Side chain replacements in a nanobody against a bacterial DUF1330 protein

The target, a bacterial DUF1330 domain-containing protein: MAVFIVSRVDIAEPERMVEYMRAAPATVEAFGGRYVVRTGNIEVIEGTATCDRMVVLEFPTREQALAWYHSELYRPLRDLRWQVAKASILLLDASAVPAS

The starting nanobody: EVQLVESGGGLVQPGGSLRLSCAASGRTSGIALMAWYRQAPGKGRELVAGIDTRGSTVYADSVKGRFTISRDNAKNTLYLQMNSLRPEDTAVYYCAAVTLRPDDDDPSMWIATIYWGQGTLVTVSS

This is the structural model for those sequences.
Amino acid sequence: MAVFIVSRVDIAEPERMVEYMRAAPATVEAFGGRYVVRTGNIEVIEGTATCDRMVVLEFPTREQALAWYHSELYRPLRDLRWQVAKASILLLDASAVPAS
Amino acid sequence: EVQLVESGGGLVQPGGSLRLSCAASGRTSGIALMAWYRQAPGKGRELVAGIDTRGSTVYADSVKGRFTISRDNAKNTLYLQMNSLRPEDTAVYYCAAVTLRPDDDDPSMWIATIYWGQGTLVTVSS
Repeated sequence: MAVFIVSRVDIAEPERMVEYMRAAPATVEAFGGRYVVRTGNIEVIEGTATCDRMVVLEFPTREQALAWYHSELYRPLRDLRWQVAKASILLLDASAVPAS
Repeated sequence: EVQLVESGGGLVQPGGSLRLSCAASGRTSGIALMAWYRQAPGKGRELVAGIDTRGSTVYADSVKGRFTISRDNAKNTLYLQMNSLRPEDTAVYYCAAVTLRPDDDDPSMWIATIYWGQGTLVTVSS
């Protein structure tokens, strides 16, 4: 059953963040994941929460998602993101939702 | 550049075993992850197993407990031991190697590349 990684990102250093965004997709694919949403076009419909970018990744399993996040492959990019942005990242497990 | 050559595919009966090999050559020192993928007829390519330079592994749920990924660093060779094979394991199995490094000419630019082998067919049928 699929899981999702939902990231809300506020960017402090846009030029360096571009390098992260350019390289990250190959690392996600390496662990069987894919981008479902990747956008800076965010409209607040209710509430006060906002961010500069939202990313939604889909992975086939929780183990693959966490393996990606903690991998030696991703680590240099994770370190870069920590330097140039502030993120809130959630793992959503949709495996319990019944099909129609 | 990295070149990958798979071998070890073939026809096997349900419950049988096969060992896949993938020989890596070229600029192999930059490889951060090696992995096996598979693609069954009419389906998308899916990750089967991966192993990083520290020996940390990941497996798809469908193969966990039956398949073992390993790497021989001296031979630059990736292995997949497949036990208790089932008809649903029938697929073309691809070796992949993933690199991530700063660009030589512009070290502020990251280069991420996935290299693929040609694939080896595994058929599980009685």

The site was mostly helical, with a nonpolar patch formed by target A30, F31, L73, P76 and L77, and glutamates such as E29, E63 and E72 nearby. The binder covered it with all three CDR loops and framework residues including Y37 and L47. Numbering is sequential along each chain and follows no antibody scheme. Structures and binding changes alike were computed predictions, not measurements. Each mutant was built on the best design so far, the current lead, and compared with it.

The first mutant carried D52G in CDR2, where the aspartate only grazed target E72. This variant was predicted to bind less strongly. It could not be placed reliably on the target, so no new contacts could be read. Glycine makes a backbone more flexible, and the aspartate may have been helping to hold the loop in shape.

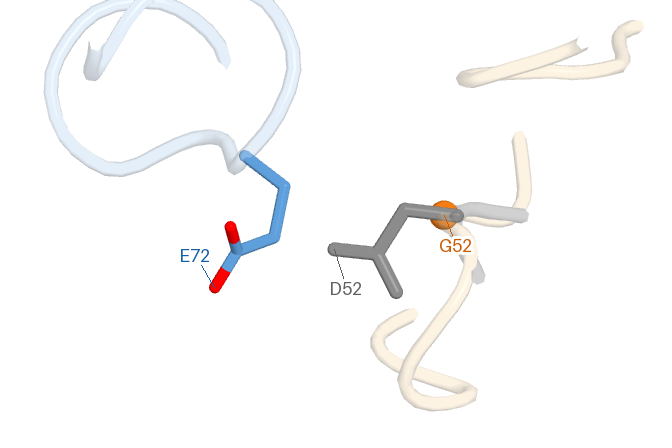
D52G beside target E72, with the old side chain gray, the new one orange and target residues blue. Throughout, dashed lines are the polar contacts of just the one model drawn; the description keeps to bonds found in a majority of the models.

D52R put a positive charge at the same position, just within reach of target E72. Compared with the current lead, it was predicted to reduce affinity. Again the binding geometry was uncertain. Opposite charges look attractive on paper, but this spot may suit a short side chain better than either a long one or none. D52 stayed.

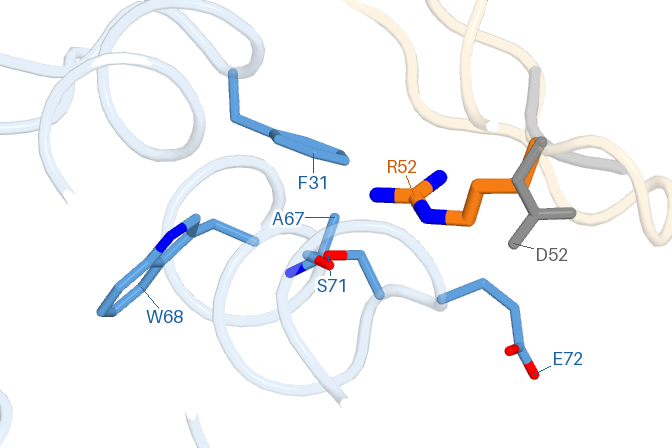
D52R with target F31, A67, W68, S71 and E72.

Next came S108Y with I114L, both in CDR3. The serine had brushed target E19, and the isoleucine had rested on target A26 and E29. The pair was predicted to leave the nanobody a poorer binder. No dependable complex emerged, and neither the added ring nor the shifted branch could be blamed alone.

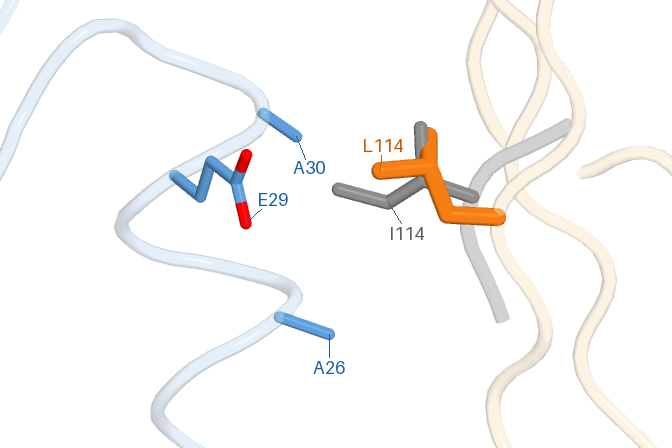
I114L with target A26, E29 and A30.

A32K replaced a CDR1 alanine that lay against target L73. In the prediction, this sequence bound the target far more tightly, and it became the current lead. The lysine kept that contact, plausibly through the hydrocarbon part of its long side chain. Elsewhere, binder T53 gained packing and a backbone hydrogen bond with target E72, and binder M109 met target E19. The benefit may therefore have come from better seating of several loops at once.

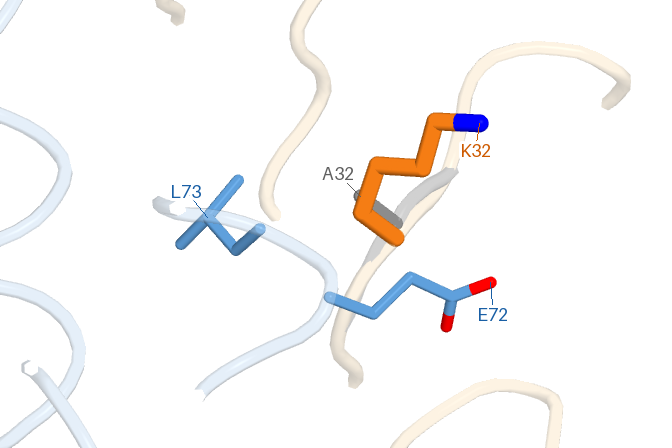
A32K with target E72 and L73.

L100I and A112K were made together in CDR3, where the leucine had touched target L73, P76 and L77 and the alanine target A23. The modelled complex appeared far less stable than that of the current lead, and its arrangement was uncertain. A long charged side chain may have fitted poorly against the helix, or isoleucine's branching may have spoiled the nonpolar fit.

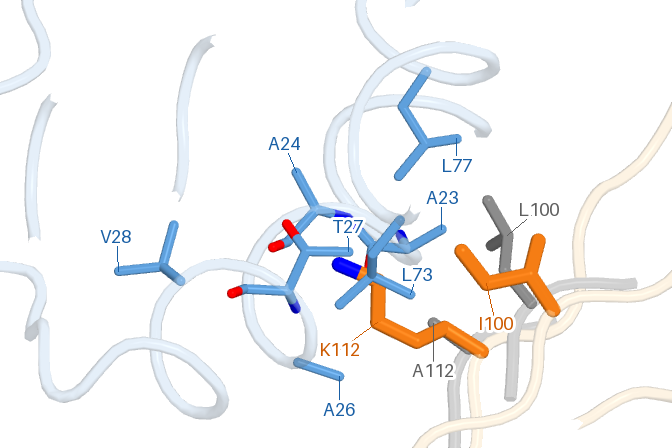
L100I and A112K with target residues including A23, A26, T27, L73 and L77.

M109K changed the CDR3 methionine that now leaned on target E19. This variant was predicted to bind far more strongly and took over as the current lead. The lysine still lay along E19 and added a salt bridge to it. Both side chains are long and unbranched, so the replacement probably kept the fit while supplying a complementary charge.

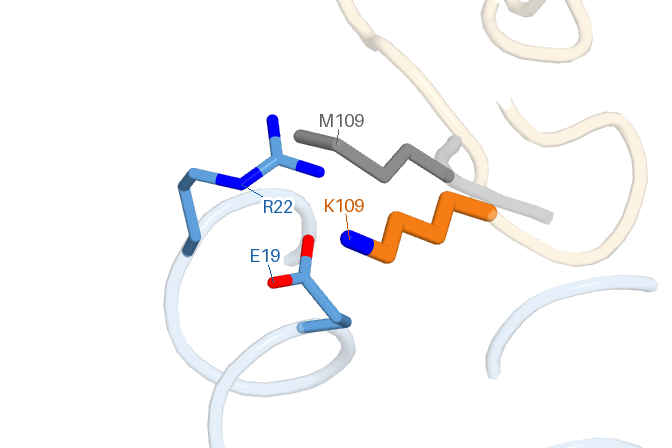
M109K with target E19 and R22.

L33Y altered a CDR1 leucine that sat on target A30 and F31. Compared with the current lead, it was predicted to reduce affinity. The tyrosine kept both contacts, reached target L73 and hydrogen bonded to the A30 backbone, while binder L47 picked up target G32. However, binder T53 lost its packing and backbone bond with target E72, and binder V98 left target A30. The bigger ring seemed to win its contacts by displacing other parts of the interface.

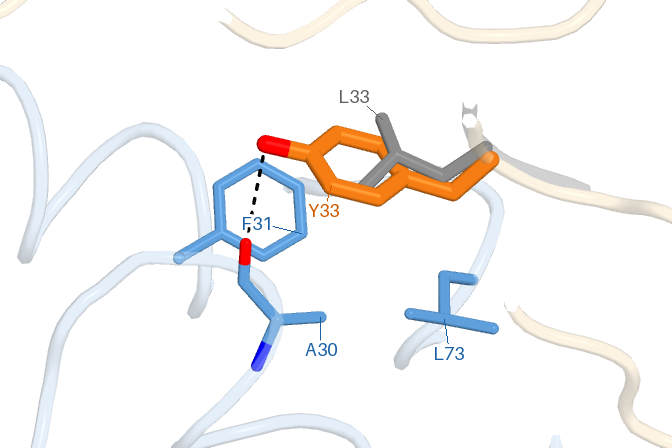
L33Y with target A30, F31 and L73.

R54K exchanged a CDR2 arginine that, in the current lead, sat near the like charge of target R75. The replacement was predicted to leave binding essentially unchanged, and it was not kept. The lysine made only glancing contact with target E72, suggesting that neither basic residue contributed much in this background.

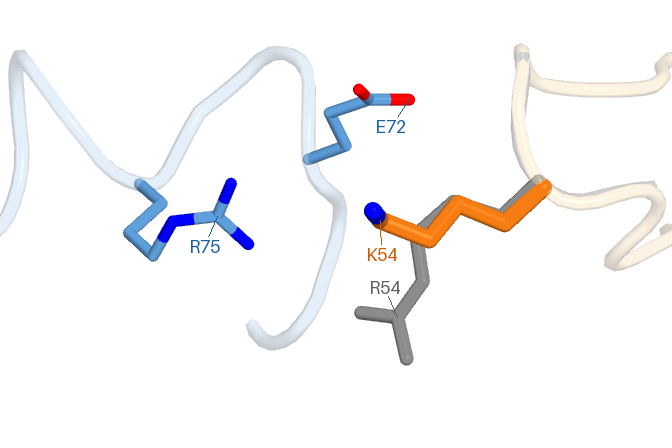
R54K with target E72 and R75.

L33M returned to the leucine over target A30 and F31. This sequence was computed to bind about as tightly as the current lead, so leucine remained. Methionine touched the same residues, consistent with a position that accepts a nonpolar side chain of roughly leucine's size.

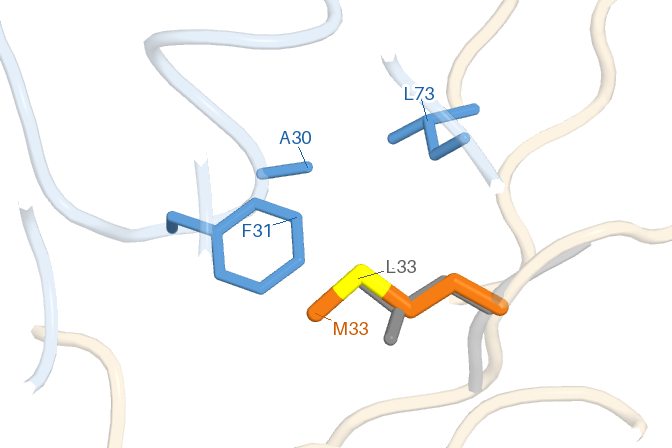
L33M with target A30, F31 and L73.

T53W replaced the CDR2 threonine that lay against target E72 and held it through backbone and side chain hydrogen bonds. Carrying it, the modelled complex appeared far less stable. No trustworthy placement was found. Tryptophan lacks threonine's hydroxyl and is much larger, so it probably could not reproduce that close polar fit.

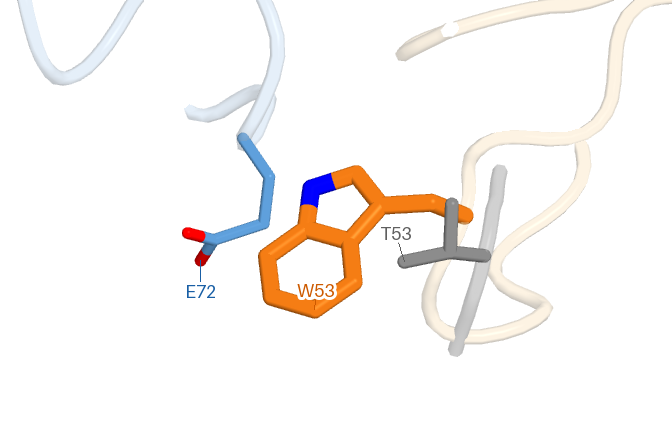
T53W with target E72.

P102R and A112V came as a CDR3 pair. The proline had no lasting contact with the target, and the alanine touched target A23. The variant was predicted to bind more strongly, and both replacements were carried forward. V112 settled on target A26 and T27, while R102 found no regular partner. Binder D52 now touched target E72 and binder R54 formed a salt bridge to it, although binder Y37 and L100 lost packing with target A30 and L77, respectively. Valine may have filled the space along the helix better, but removing proline could also have reshaped the loop, so neither earned sole credit.

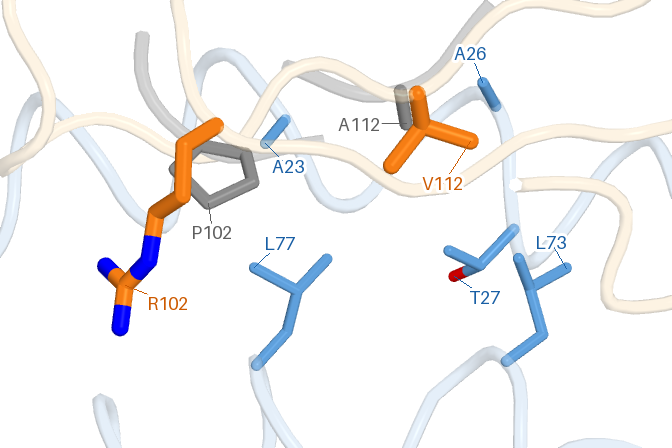
A112V and P102R with target A23, A26, T27, L73 and L77.

K32I with R54Y changed the lysine on target L73 and the arginine paired with target E72. Compared with the current lead, the combination was predicted to reduce affinity sharply. There was no reliable structure to inspect. Removing two positive charges near a glutamate was a plausible cause, though the altered shapes could also have mattered.

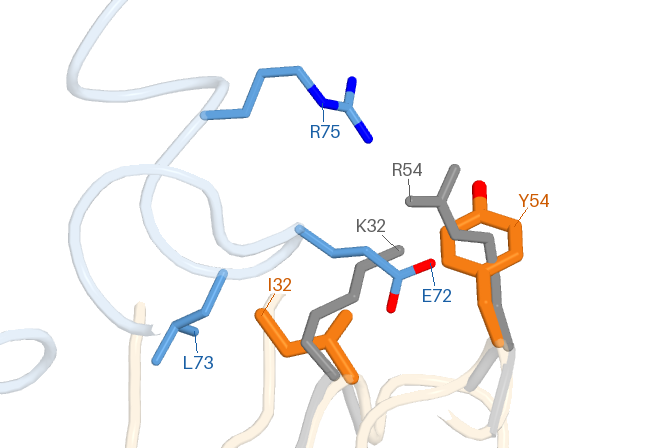
K32I and R54Y with target E72, L73 and R75.

I111Q replaced a CDR3 isoleucine that only skimmed target R22. It was predicted to leave the nanobody about as good a binder, and I111 stayed. The glutamine formed a hydrogen bond to R22, but such a bond may merely have replaced those both groups would otherwise make with water.

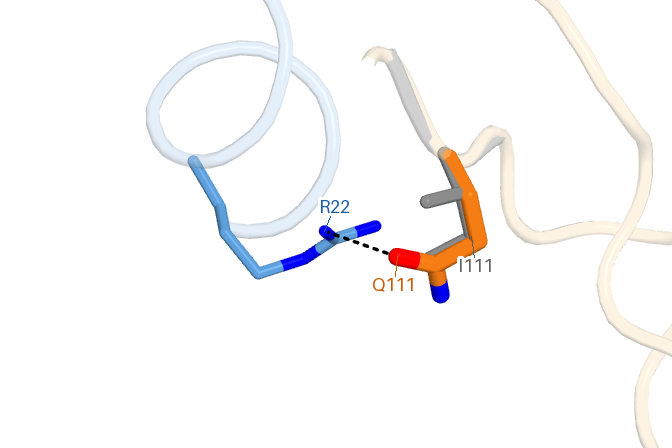
I111Q with target R22.

I114R changed the CDR3 isoleucine that now rested on target E29 and A30. This sequence was modelled as binding with much the same tightness, and it was not adopted. The arginine lay along E29 and hydrogen bonded to its backbone. Meanwhile binder Y37 lost its own bond to that backbone, and binder L33 and V98 came off target A30, so gains and losses probably cancelled.

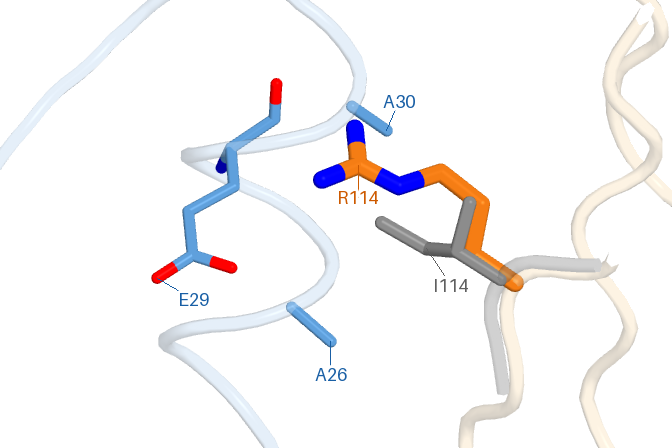
I114R with target A26, E29 and A30.

L33D was combined with Y59H. The leucine had covered target A30 and F31, while the CDR2 tyrosine had lightly touched target E63 and Q64. The predicted complex appeared far less stable than that of the current lead. D33 retained only F31, and H59 just reached E63. A carboxylate against a nonpolar patch was the likelier cost, since it must give up water, but the two replacements were not tested separately.

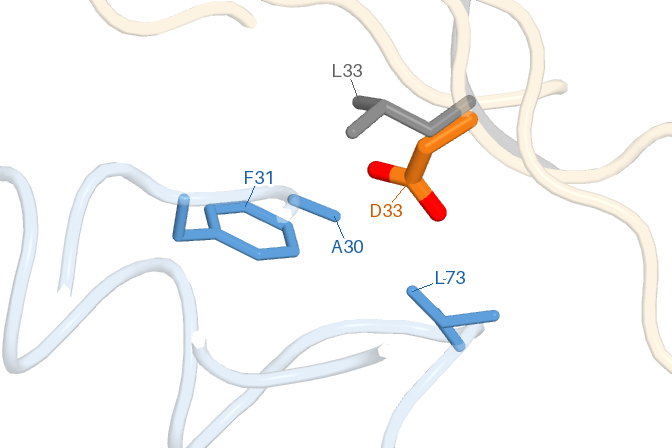
L33D with target A30, F31 and L73.

D52R with R54S changed two CDR2 residues that touched target E72, the aspartate as a like charge and the arginine through a salt bridge. This variant was predicted to bind far less strongly. R52 reached target F31, A67 and S71 and hydrogen bonded to the A67 backbone, while S54 made no consistent contact. Binder T53 lost its backbone bond to target E72, and binder V58 lost target F31. Moving the arginine apparently disturbed the neighbouring contacts without replacing the salt bridge.

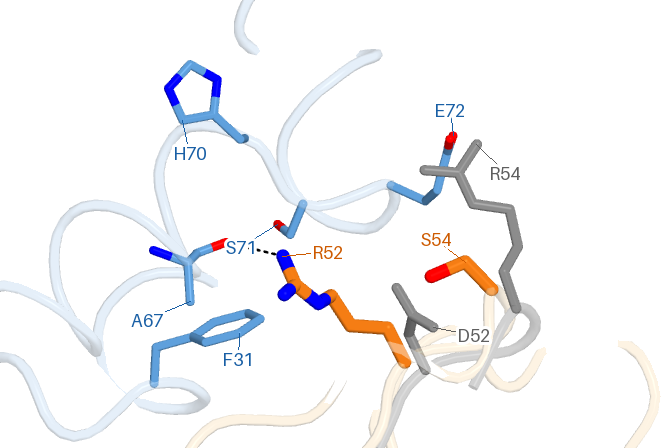
D52R and R54S with target F31, A67, H70, S71 and E72.

The best design overall carried A32K, M109K, P102R and A112V, and was predicted to bind far better than the start, with a confidently modelled interface.

Its sequence: EVQLVESGGGLVQPGGSLRLSCAASGRTSGIKLMAWYRQAPGKGRELVAGIDTRGSTVYADSVKGRFTISRDNAKNTLYLQMNSLRPEDTAVYYCAAVTLRRDDDDPSKWIVTIYWGQGTLVTVSS

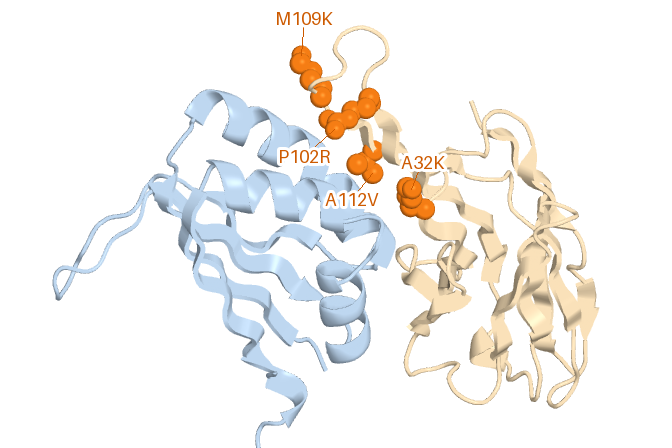
The final complex, with the target pale blue, the binder pale orange and side chains that differ from the start as orange spheres.

For this target, the predictions favored a closely fitted nonpolar core. Binder L33, L47, V58 and V98 covered the surface around target A30 and F31, L100 and W110 covered the region of target P76 and L77, and V112 and I114 lay along the helix from target A26 to A30. Position 33 did best with leucine or methionine, and a compact nonpolar residue seemed to suit 112.

Around that core, they favored lysine at binder 32 against target L73, lysine at 109 against target E19, and a small hydrogen bonding threonine at 53 against target E72. Binder R54 and K64 added salt bridges to target E72 and E63, and binder Y37 bonded to the backbone of target E29 and A30. Positions 111 and 114 tolerated polar replacements without benefit.

The predictions argued against large aromatics at binder 33 and 53, glycine or arginine at 52 and, less certainly because they came in pairs, aspartate at 33 and lysine at 112. An extra hydrogen bond brought no predicted gain when it came at the expense of existing contacts.